# Editing a minibinder against a DUF3240 domain-containing protein

The target is a DUF3240 domain-containing protein from a Gemmatimonadota bacterium.

Target sequence: MKLLLFLYQGSRPDQLHDLVRDLGLVGHTDLGRVHGAGETGRREGTRAHPGSGSAMFSVVEAERVAAVLSDARAAAAALPSGERLHCFVLPVEAML

Starting binder sequence: MEVPISGDFEDIDDIIMGMIAAVIIALYAGVPEATLVLDENHRIPVKVEKLSDNTYRLTLEFNGIDVEVTGTMVDNELDVEVKES

Predicted starting complex, target first:
């Protein structure tokens, strides 16, 4: 088993649920919204993340990881400019 | 316990996204250390500092740049501040 953590950055954070569902990940946990400091002033030498985003995770069998990553990369590449999607892989023990 | 976080890291924006992932894990599980794993031979340790029950400060160095991400969780929303120096 592996933990897949999805992090979306962009103006359509509700789209993350649909993207994860399209990847066939029916068992998932929504981690809520992520807001970057780029919506406010910044200090010298600071780069703020623009806009807002969302995060969620799903636990999958290790054998599925490669296929899910392939599909997640394709989904990320299809996003409009200014949006990003990452799928991070962690040991499931990180959340136990 | 150190938590490895594998992902596609090509530029500093990817690194920042990985640090945000590490903040989320720290807030959920209280993990004291994390590592971004770029590939089998390339890992970047992330220093994890708990500032309060709902706030963590993470730092790493990437290509000579110090990156700091401070995450504060309030009402199931994560506020993130990013600083590069």

All structures and effects described here come from computational prediction, not measurement.

## The loops and the first helix

The first mutant, p.Gly7Ile + p.Asn76Tyr, is predicted to bind far more weakly than the starting design, which serves as the baseline. Both binder positions lie in loops that only graze the target, but binder Val3, Phe9 and Tyr28 lose their packing against target Ala94, Phe88 and Met95, respectively. Glycine allows backbone shapes that isoleucine resists, so strain at position 7 may be spreading to other contacts. Neither edit is kept.

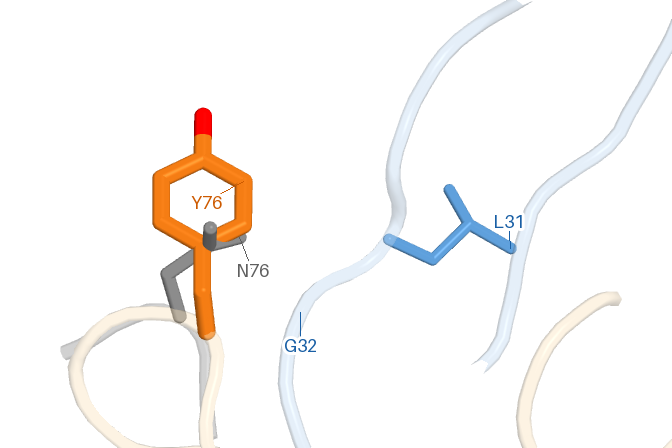
The binder edit p.Asn76Tyr, with the old side chain in gray, the new one in orange and target Leu31 and Gly32 in blue. Each close-up shows one of several predicted models, with close polar atoms joined by dashes; some don't hold up in repeat predictions, and the text doesn't count them.

The single edit p.Ala21Tyr is computed to be highly unfavorable. Ala21, in the binder's first helix, rests its methyl group on target Phe88, whereas the tyrosine mutant cannot be placed reliably on the target. There is probably too little room here for an aromatic ring, and alanine stays.

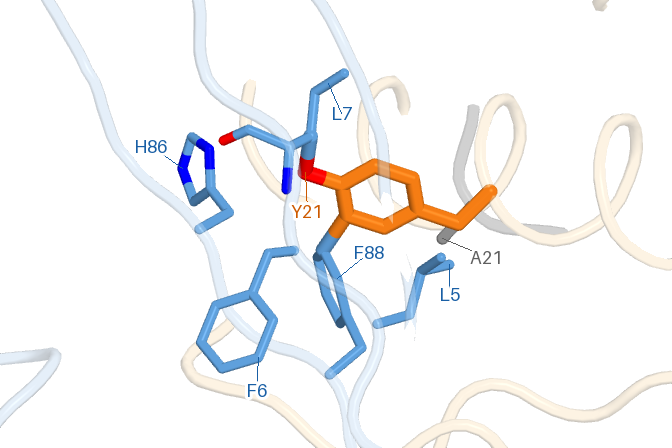
Binder p.Ala21Tyr beside target Leu5, Leu7, His86 and Phe88.

With p.Ile5Gln + p.Tyr28Val, predicted binding is much weaker. In the baseline, Ile5 on the binder's first strand lies against target Phe88 and Leu90, and Tyr28 on its helix covers target Leu31 and Met95. The mutant has no dependable bound arrangement and is dropped. A polar amide on a hydrophobic patch could be responsible, as could the loss of the large ring.

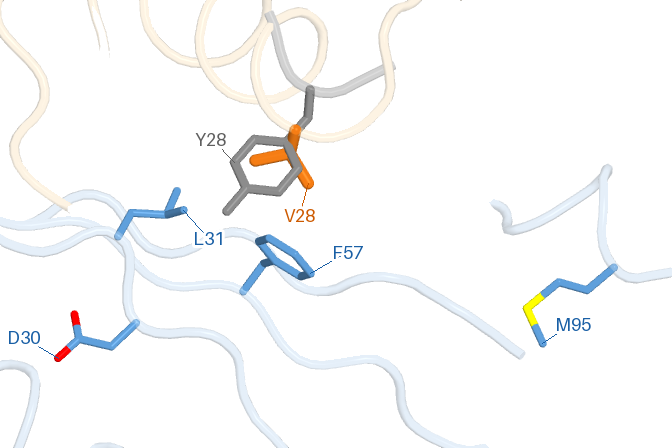
Binder p.Tyr28Val with target Asp30, Leu31, Phe57 and Met95.

The pair p.Ala29Pro + p.Lys83His is predicted to destabilize the complex severely. Binder Ala29 only brushes target Ala94, and Lys83, on the binder's C-terminal strand, has no consistent partner, so lost contacts do not explain why the mutant's placement becomes uncertain. One possibility is that proline, which lacks a backbone amide hydrogen, distorts the helix next to binder Tyr28. The baseline stands.

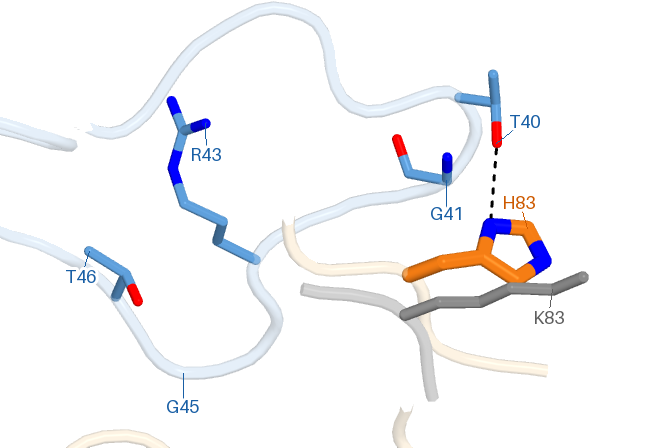
Binder p.Lys83His near target Thr40, Arg43 and Thr46.

Combining p.Ile20Gln + p.Asn76Phe leaves predicted binding about the same, and neither is adopted. Binder Ile20 packs from the helix against target Leu7 and His49, while glutamine only skims target Leu7, Gln9 and Val34, so close packing here seems dispensable. Binder position 76 remains marginal. Its tolerance of phenylalanine suggests that the glycine edit is the more costly part of the first mutant.

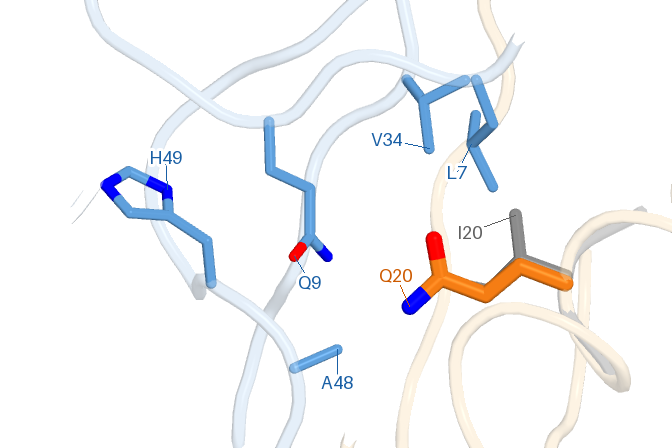
Binder p.Ile20Gln among target Leu7, Gln9, Val34 and His49.

## The strands and their neighbors

The mutant p.Glu61Val + p.Glu84Leu is computed to be neutral. Binder position 61, on the fourth strand, makes no lasting contact with either side chain. Position 84, near the binder's C-terminus, trades a faint touch on target Thr46 and Arg47 for one on Glu39. Neither hydrophobic replacement appears to find a surface to bury against, and both are set aside.

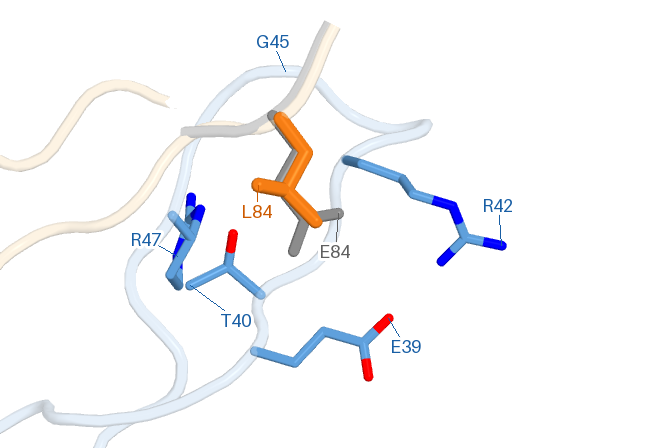
Binder p.Glu84Leu with target Glu39, Thr40, Arg42 and Arg47.

Next, p.Ser6Trp + p.Glu84Ala is expected neither to help nor to hurt. Binder Trp6 keeps the serine's backbone hydrogen bond with target Val89 and adds packing on that residue, while binder Ala84 loses touch with the target. Binder Ile16 also picks up target Arg47. Extra contacts evidently need not bring a predicted gain, and the baseline is unchanged.

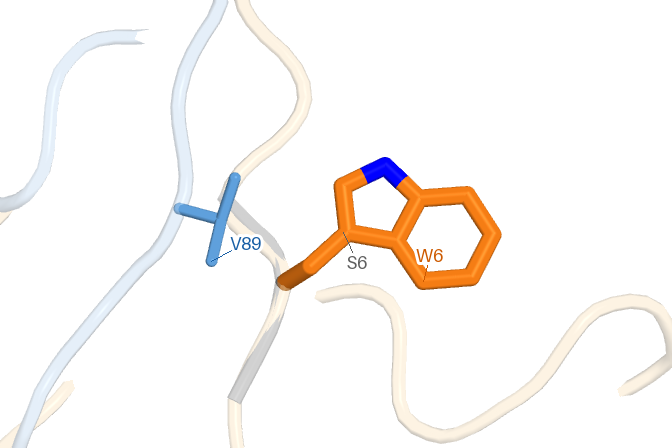
Binder p.Ser6Trp next to target Val89.

The adjacent edits p.Glu77Thr + p.Leu78Lys are predicted to weaken binding sharply. On the binder's C-terminal strand, Glu77 lies against target His35 and hydrogen bonds to it. Binder Leu78 pairs its backbone with target Arg33 and His35 and leans on Val34. The mutant yields no trustworthy complex and is discarded. Threonine may be too short to reach the histidine, and lysine would bring a charge to a hydrophobic contact, but the two effects cannot be separated.

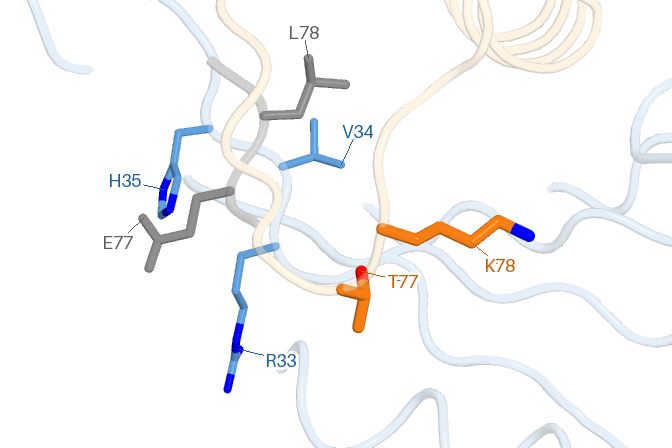
Binder p.Glu77Thr + p.Leu78Lys, overlaid on the baseline pose, with target Arg33, Val34 and His35.

Predicted binding hardly moves with p.Asp8Glu + p.Val23Ile, which is not carried forward. Either acid at binder loop position 8 forms a salt bridge with target Arg73, suggesting that the pairing tolerates some change in length. Binder helix position 23 has no regular partner before or after. Elsewhere, binder Val3 gains packing on target Leu90, and binder Asp14 loses it on target His86.

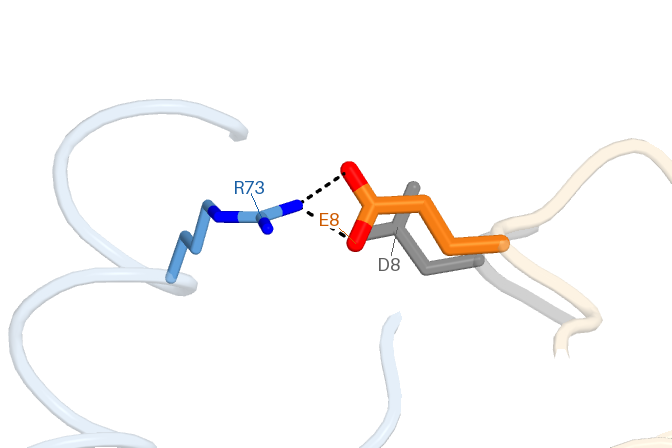
Binder p.Asp8Glu with target Arg73.

The mutant p.Val3His + p.Ile5Gln is expected to hurt badly. It puts polar side chains on the binder's first strand, where Val3 meets target Ala94 and Ile5 meets target Phe88 and Leu90, and no convincing binding mode remains. Both mutants containing Gln5 fare similarly, which points to a need for a hydrophobic residue there, although the edit is not isolated in either. Val3 and Ile5 stay.

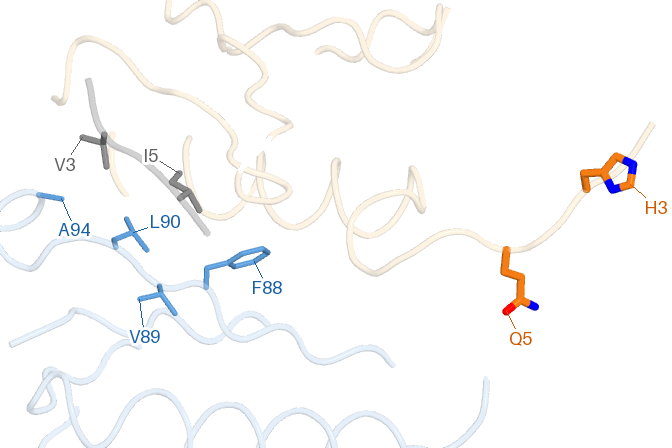
Binder p.Val3His + p.Ile5Gln, overlaid on the baseline pose, with target Phe88, Val89, Leu90 and Ala94.

For p.Gly7Asn + p.Ile16Ala, the computed effect is strongly unfavorable. Binder Gly7 lightly touches target Cys87 and Phe88, and binder Ile16 reaches from the helix to target His49. The mutant does not settle into a reliable position and is rejected. A second poor outcome on replacing Gly7 suggests that the loop needs glycine's flexibility or small size, though trimming Ile16 may also contribute.

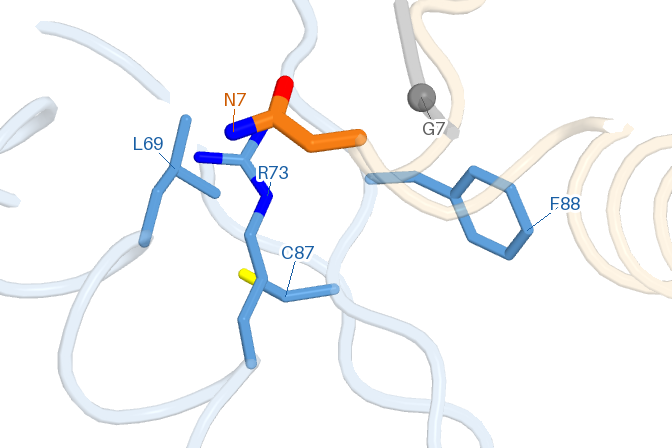
Binder p.Gly7Asn, overlaid on the baseline pose, with target Leu69, Arg73, Cys87 and Phe88.

## The helix face and the C-terminal strand

Together, p.Ile20Val + p.Ile25Val are predicted to strengthen binding, and this mutant becomes the baseline. Each edit removes one carbon from the binder's helix face. Val20 keeps target Leu7 but releases His49, and Val25 keeps target Met95 but releases Leu5 and Leu90. Binder Asp14 also stops packing against target His86. These losses do not explain the gain. Smaller hydrophobic side chains may let the helix sit more comfortably on the target's sheet, but neither edit can be credited alone.

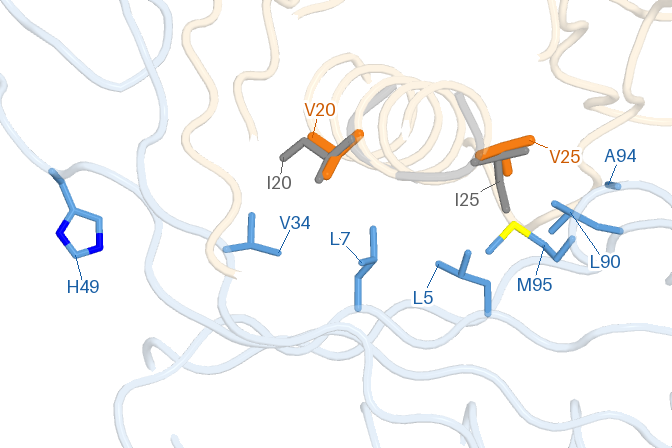
Binder p.Ile20Val + p.Ile25Val with target Leu5, Leu7, His49, Leu90 and Met95.

Against this new baseline, p.Glu81Phe makes no appreciable difference to predicted binding. Binder Glu81 now has no stable contact, whereas phenylalanine lies over target Ala37 and Gly38, and binder Val82 gains a backbone hydrogen bond with target Ala37. Such small target residues may offer the ring little burial. The edit is not retained.

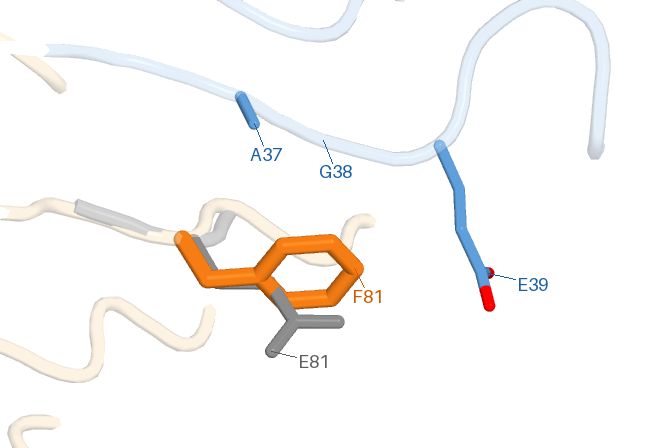
Binder p.Glu81Phe beside target Ala37, Gly38 and Glu39.

The pair p.Met17Leu + p.Val80Ala is predicted to destabilize the complex and is dropped. Binder Met17 extends from the helix to target Leu7, Gln9, His86 and Phe88, while leucine reaches only Gln9 and His86. On the strand, binder Ala80 keeps the backbone bond to target His35 and adds one to Ala37, and binder Asn76 gains one to target Arg33. Since strand pairing survives, the likelier cause is that branched leucine cannot match methionine's flexible reach, although the smaller alanine could share the blame.

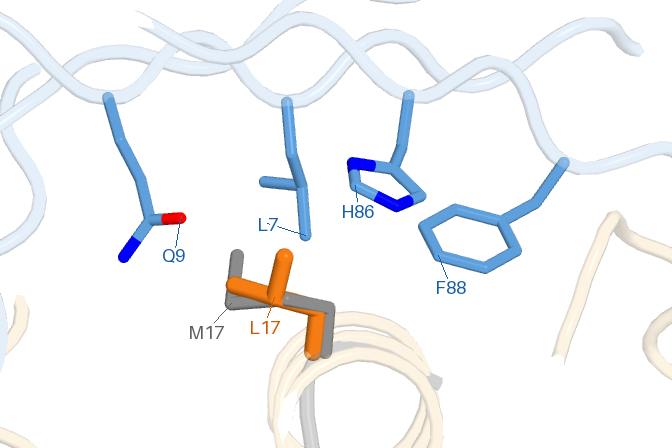
Binder p.Met17Leu among target Leu7, Gln9, His86 and Phe88.

On its own, p.Ile24Tyr is computed to be favorable, and it joins the baseline. Binder Ile24 points from the helix toward target Leu5, Leu7, Leu31, Ala55 and Met95 but scarcely reaches them. Tyrosine packs against target Leu31, Val34 and Ala55, apparently filling a hydrophobic space that isoleucine leaves open. Around it, binder Ala21 gains target Leu5 and binder Val3 gains target Pro91, while binder Val25 loses target Met95. The contrast with position 21 is instructive: tyrosine seems to suit a site with room to spare, but not a snug one a single turn away.

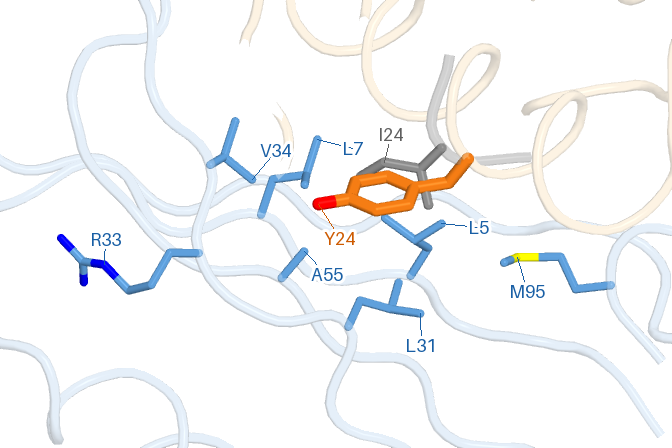
Binder p.Ile24Tyr with target Leu5, Leu7, Leu31, Val34, Ala55 and Met95.

With p.Val80Tyr, the complex is predicted to be about as stable as the updated baseline. The binder's strand keeps its backbone bonds to target His35 and Ala37, and the ring adds packing on target Val34, His35, Gly36 and His49. Binder Val25 also regains target Met95. Backbone pairing may already supply most of what position 80 offers, and valine stays.

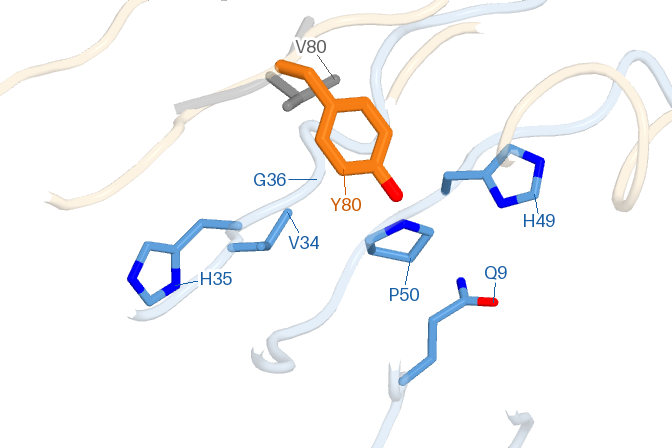
Binder p.Val80Tyr beside target Val34, His35, Gly36 and His49.

The combination p.Val23Ile + p.Val80Tyr is likewise computed to have little effect and is not kept. Binder Ile23 again finds no partner, and Tyr80 packs along target Val34, His35 and Gly36 with its backbone bonds intact. Binder Val82 gains backbone bonds to target Ala37 and Glu39. However, binder Glu81 now lies close to the like-charged target Glu39, and binder Tyr24 loses target Val34, so gains and losses may cancel.

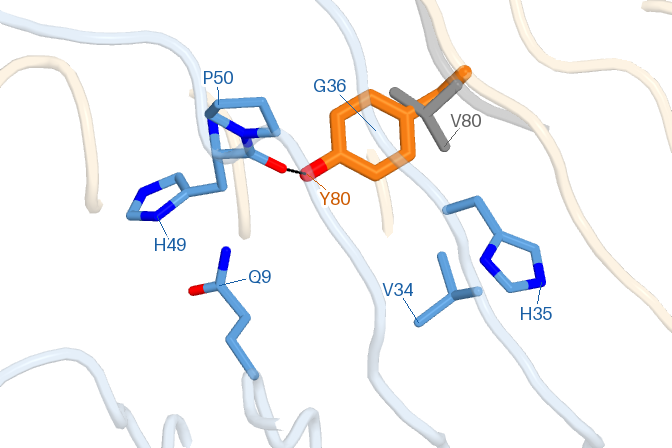
Binder p.Val80Tyr in the double mutant, with target Gln9, Val34, His35, Gly36, His49 and Pro50.

## The polar rim

No real change in binding is predicted for p.Asp13Glu + p.Ser85Asn, so the baseline holds. Near the start of the binder's helix, Glu13 preserves the salt bridge to target Arg84, while its packing shifts from target Ala48 to that arginine. Binder position 85 stays clear of the target. As at binder position 8, either acid seems to serve.

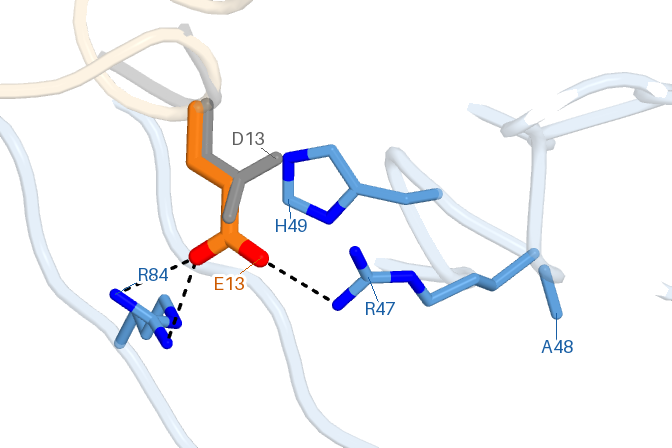
Binder p.Asp13Glu with target Arg47, Ala48, His49 and Arg84.

Taken alone, p.Ser85Asn is also expected to be neutral and is left out. Neither side chain at the binder's C-terminus engages the target consistently. This supports the view that the previous mutant combines two neutral edits, with no hidden trade between them.

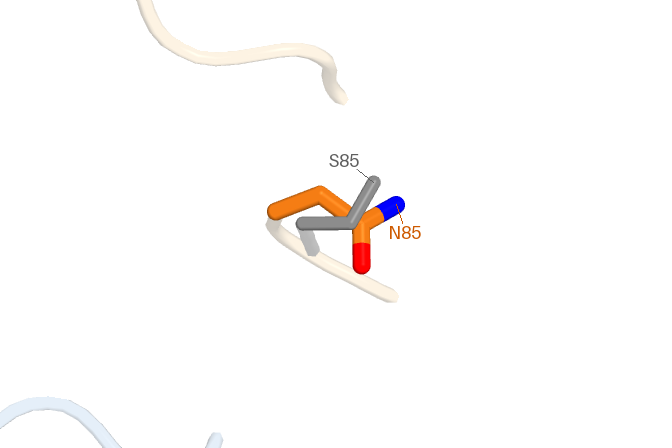
Binder p.Ser85Asn, with no target residue near enough to draw.

## The interface as a whole

The best design carries p.Ile20Val + p.Ile24Tyr + p.Ile25Val. It is predicted to bind more strongly than the starting design, and its interface is modelled with confidence.

Final binder sequence: MEVPISGDFEDIDDIIMGMVAAVYVALYAGVPEATLVLDENHRIPVKVEKLSDNTYRLTLEFNGIDVEVTGTMVDNELDVEVKES

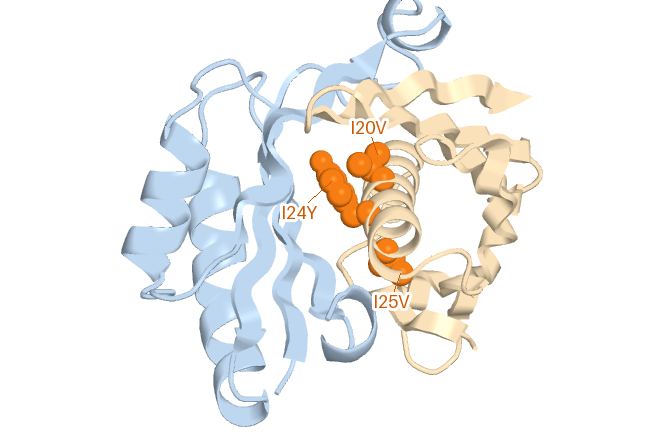
The final complex, with the target in pale blue, the binder in pale orange and the side chains changed by p.Ile20Val + p.Ile24Tyr + p.Ile25Val as orange spheres.

The predictions favor a binder helix whose side chains match the space over the target's hydrophobic sheet. That means a flexible Met17 reaching target Leu7, His86 and Phe88, a small Ala21 against target Leu5 and Phe88, and a large aromatic Tyr24 on target Leu31, Val34 and Ala55. Valines at binder positions 20 and 25 are favored as a pair, and binder Tyr28 covers target Leu31 and Met95.

Two binder strands add backbone pairing, through Ser6 with target Val89, and through Leu78 and Val80 with target Arg33, His35 and Ala37. Along them, the predictions favor keeping the binder's Val3, Ile5 and Leu78 hydrophobic and its Glu77 within reach of target His35. Acids of either length at binder positions 8 and 13 meet target Arg73 and Arg84, while binder Asp14 hydrogen bonds to target His86.

The clearest thing to avoid in the binder is a bulky residue at position 21. Paired edits also caution against replacing Gly7 or Met17, making position 5 polar, charging position 78, shrinking Ile16 or Tyr28, or putting proline at position 29. Larger rings at binder positions 6, 80 and 81 add contacts without a predicted benefit, so the predictions favor preserving the strands and tuning side-chain size on the helix face.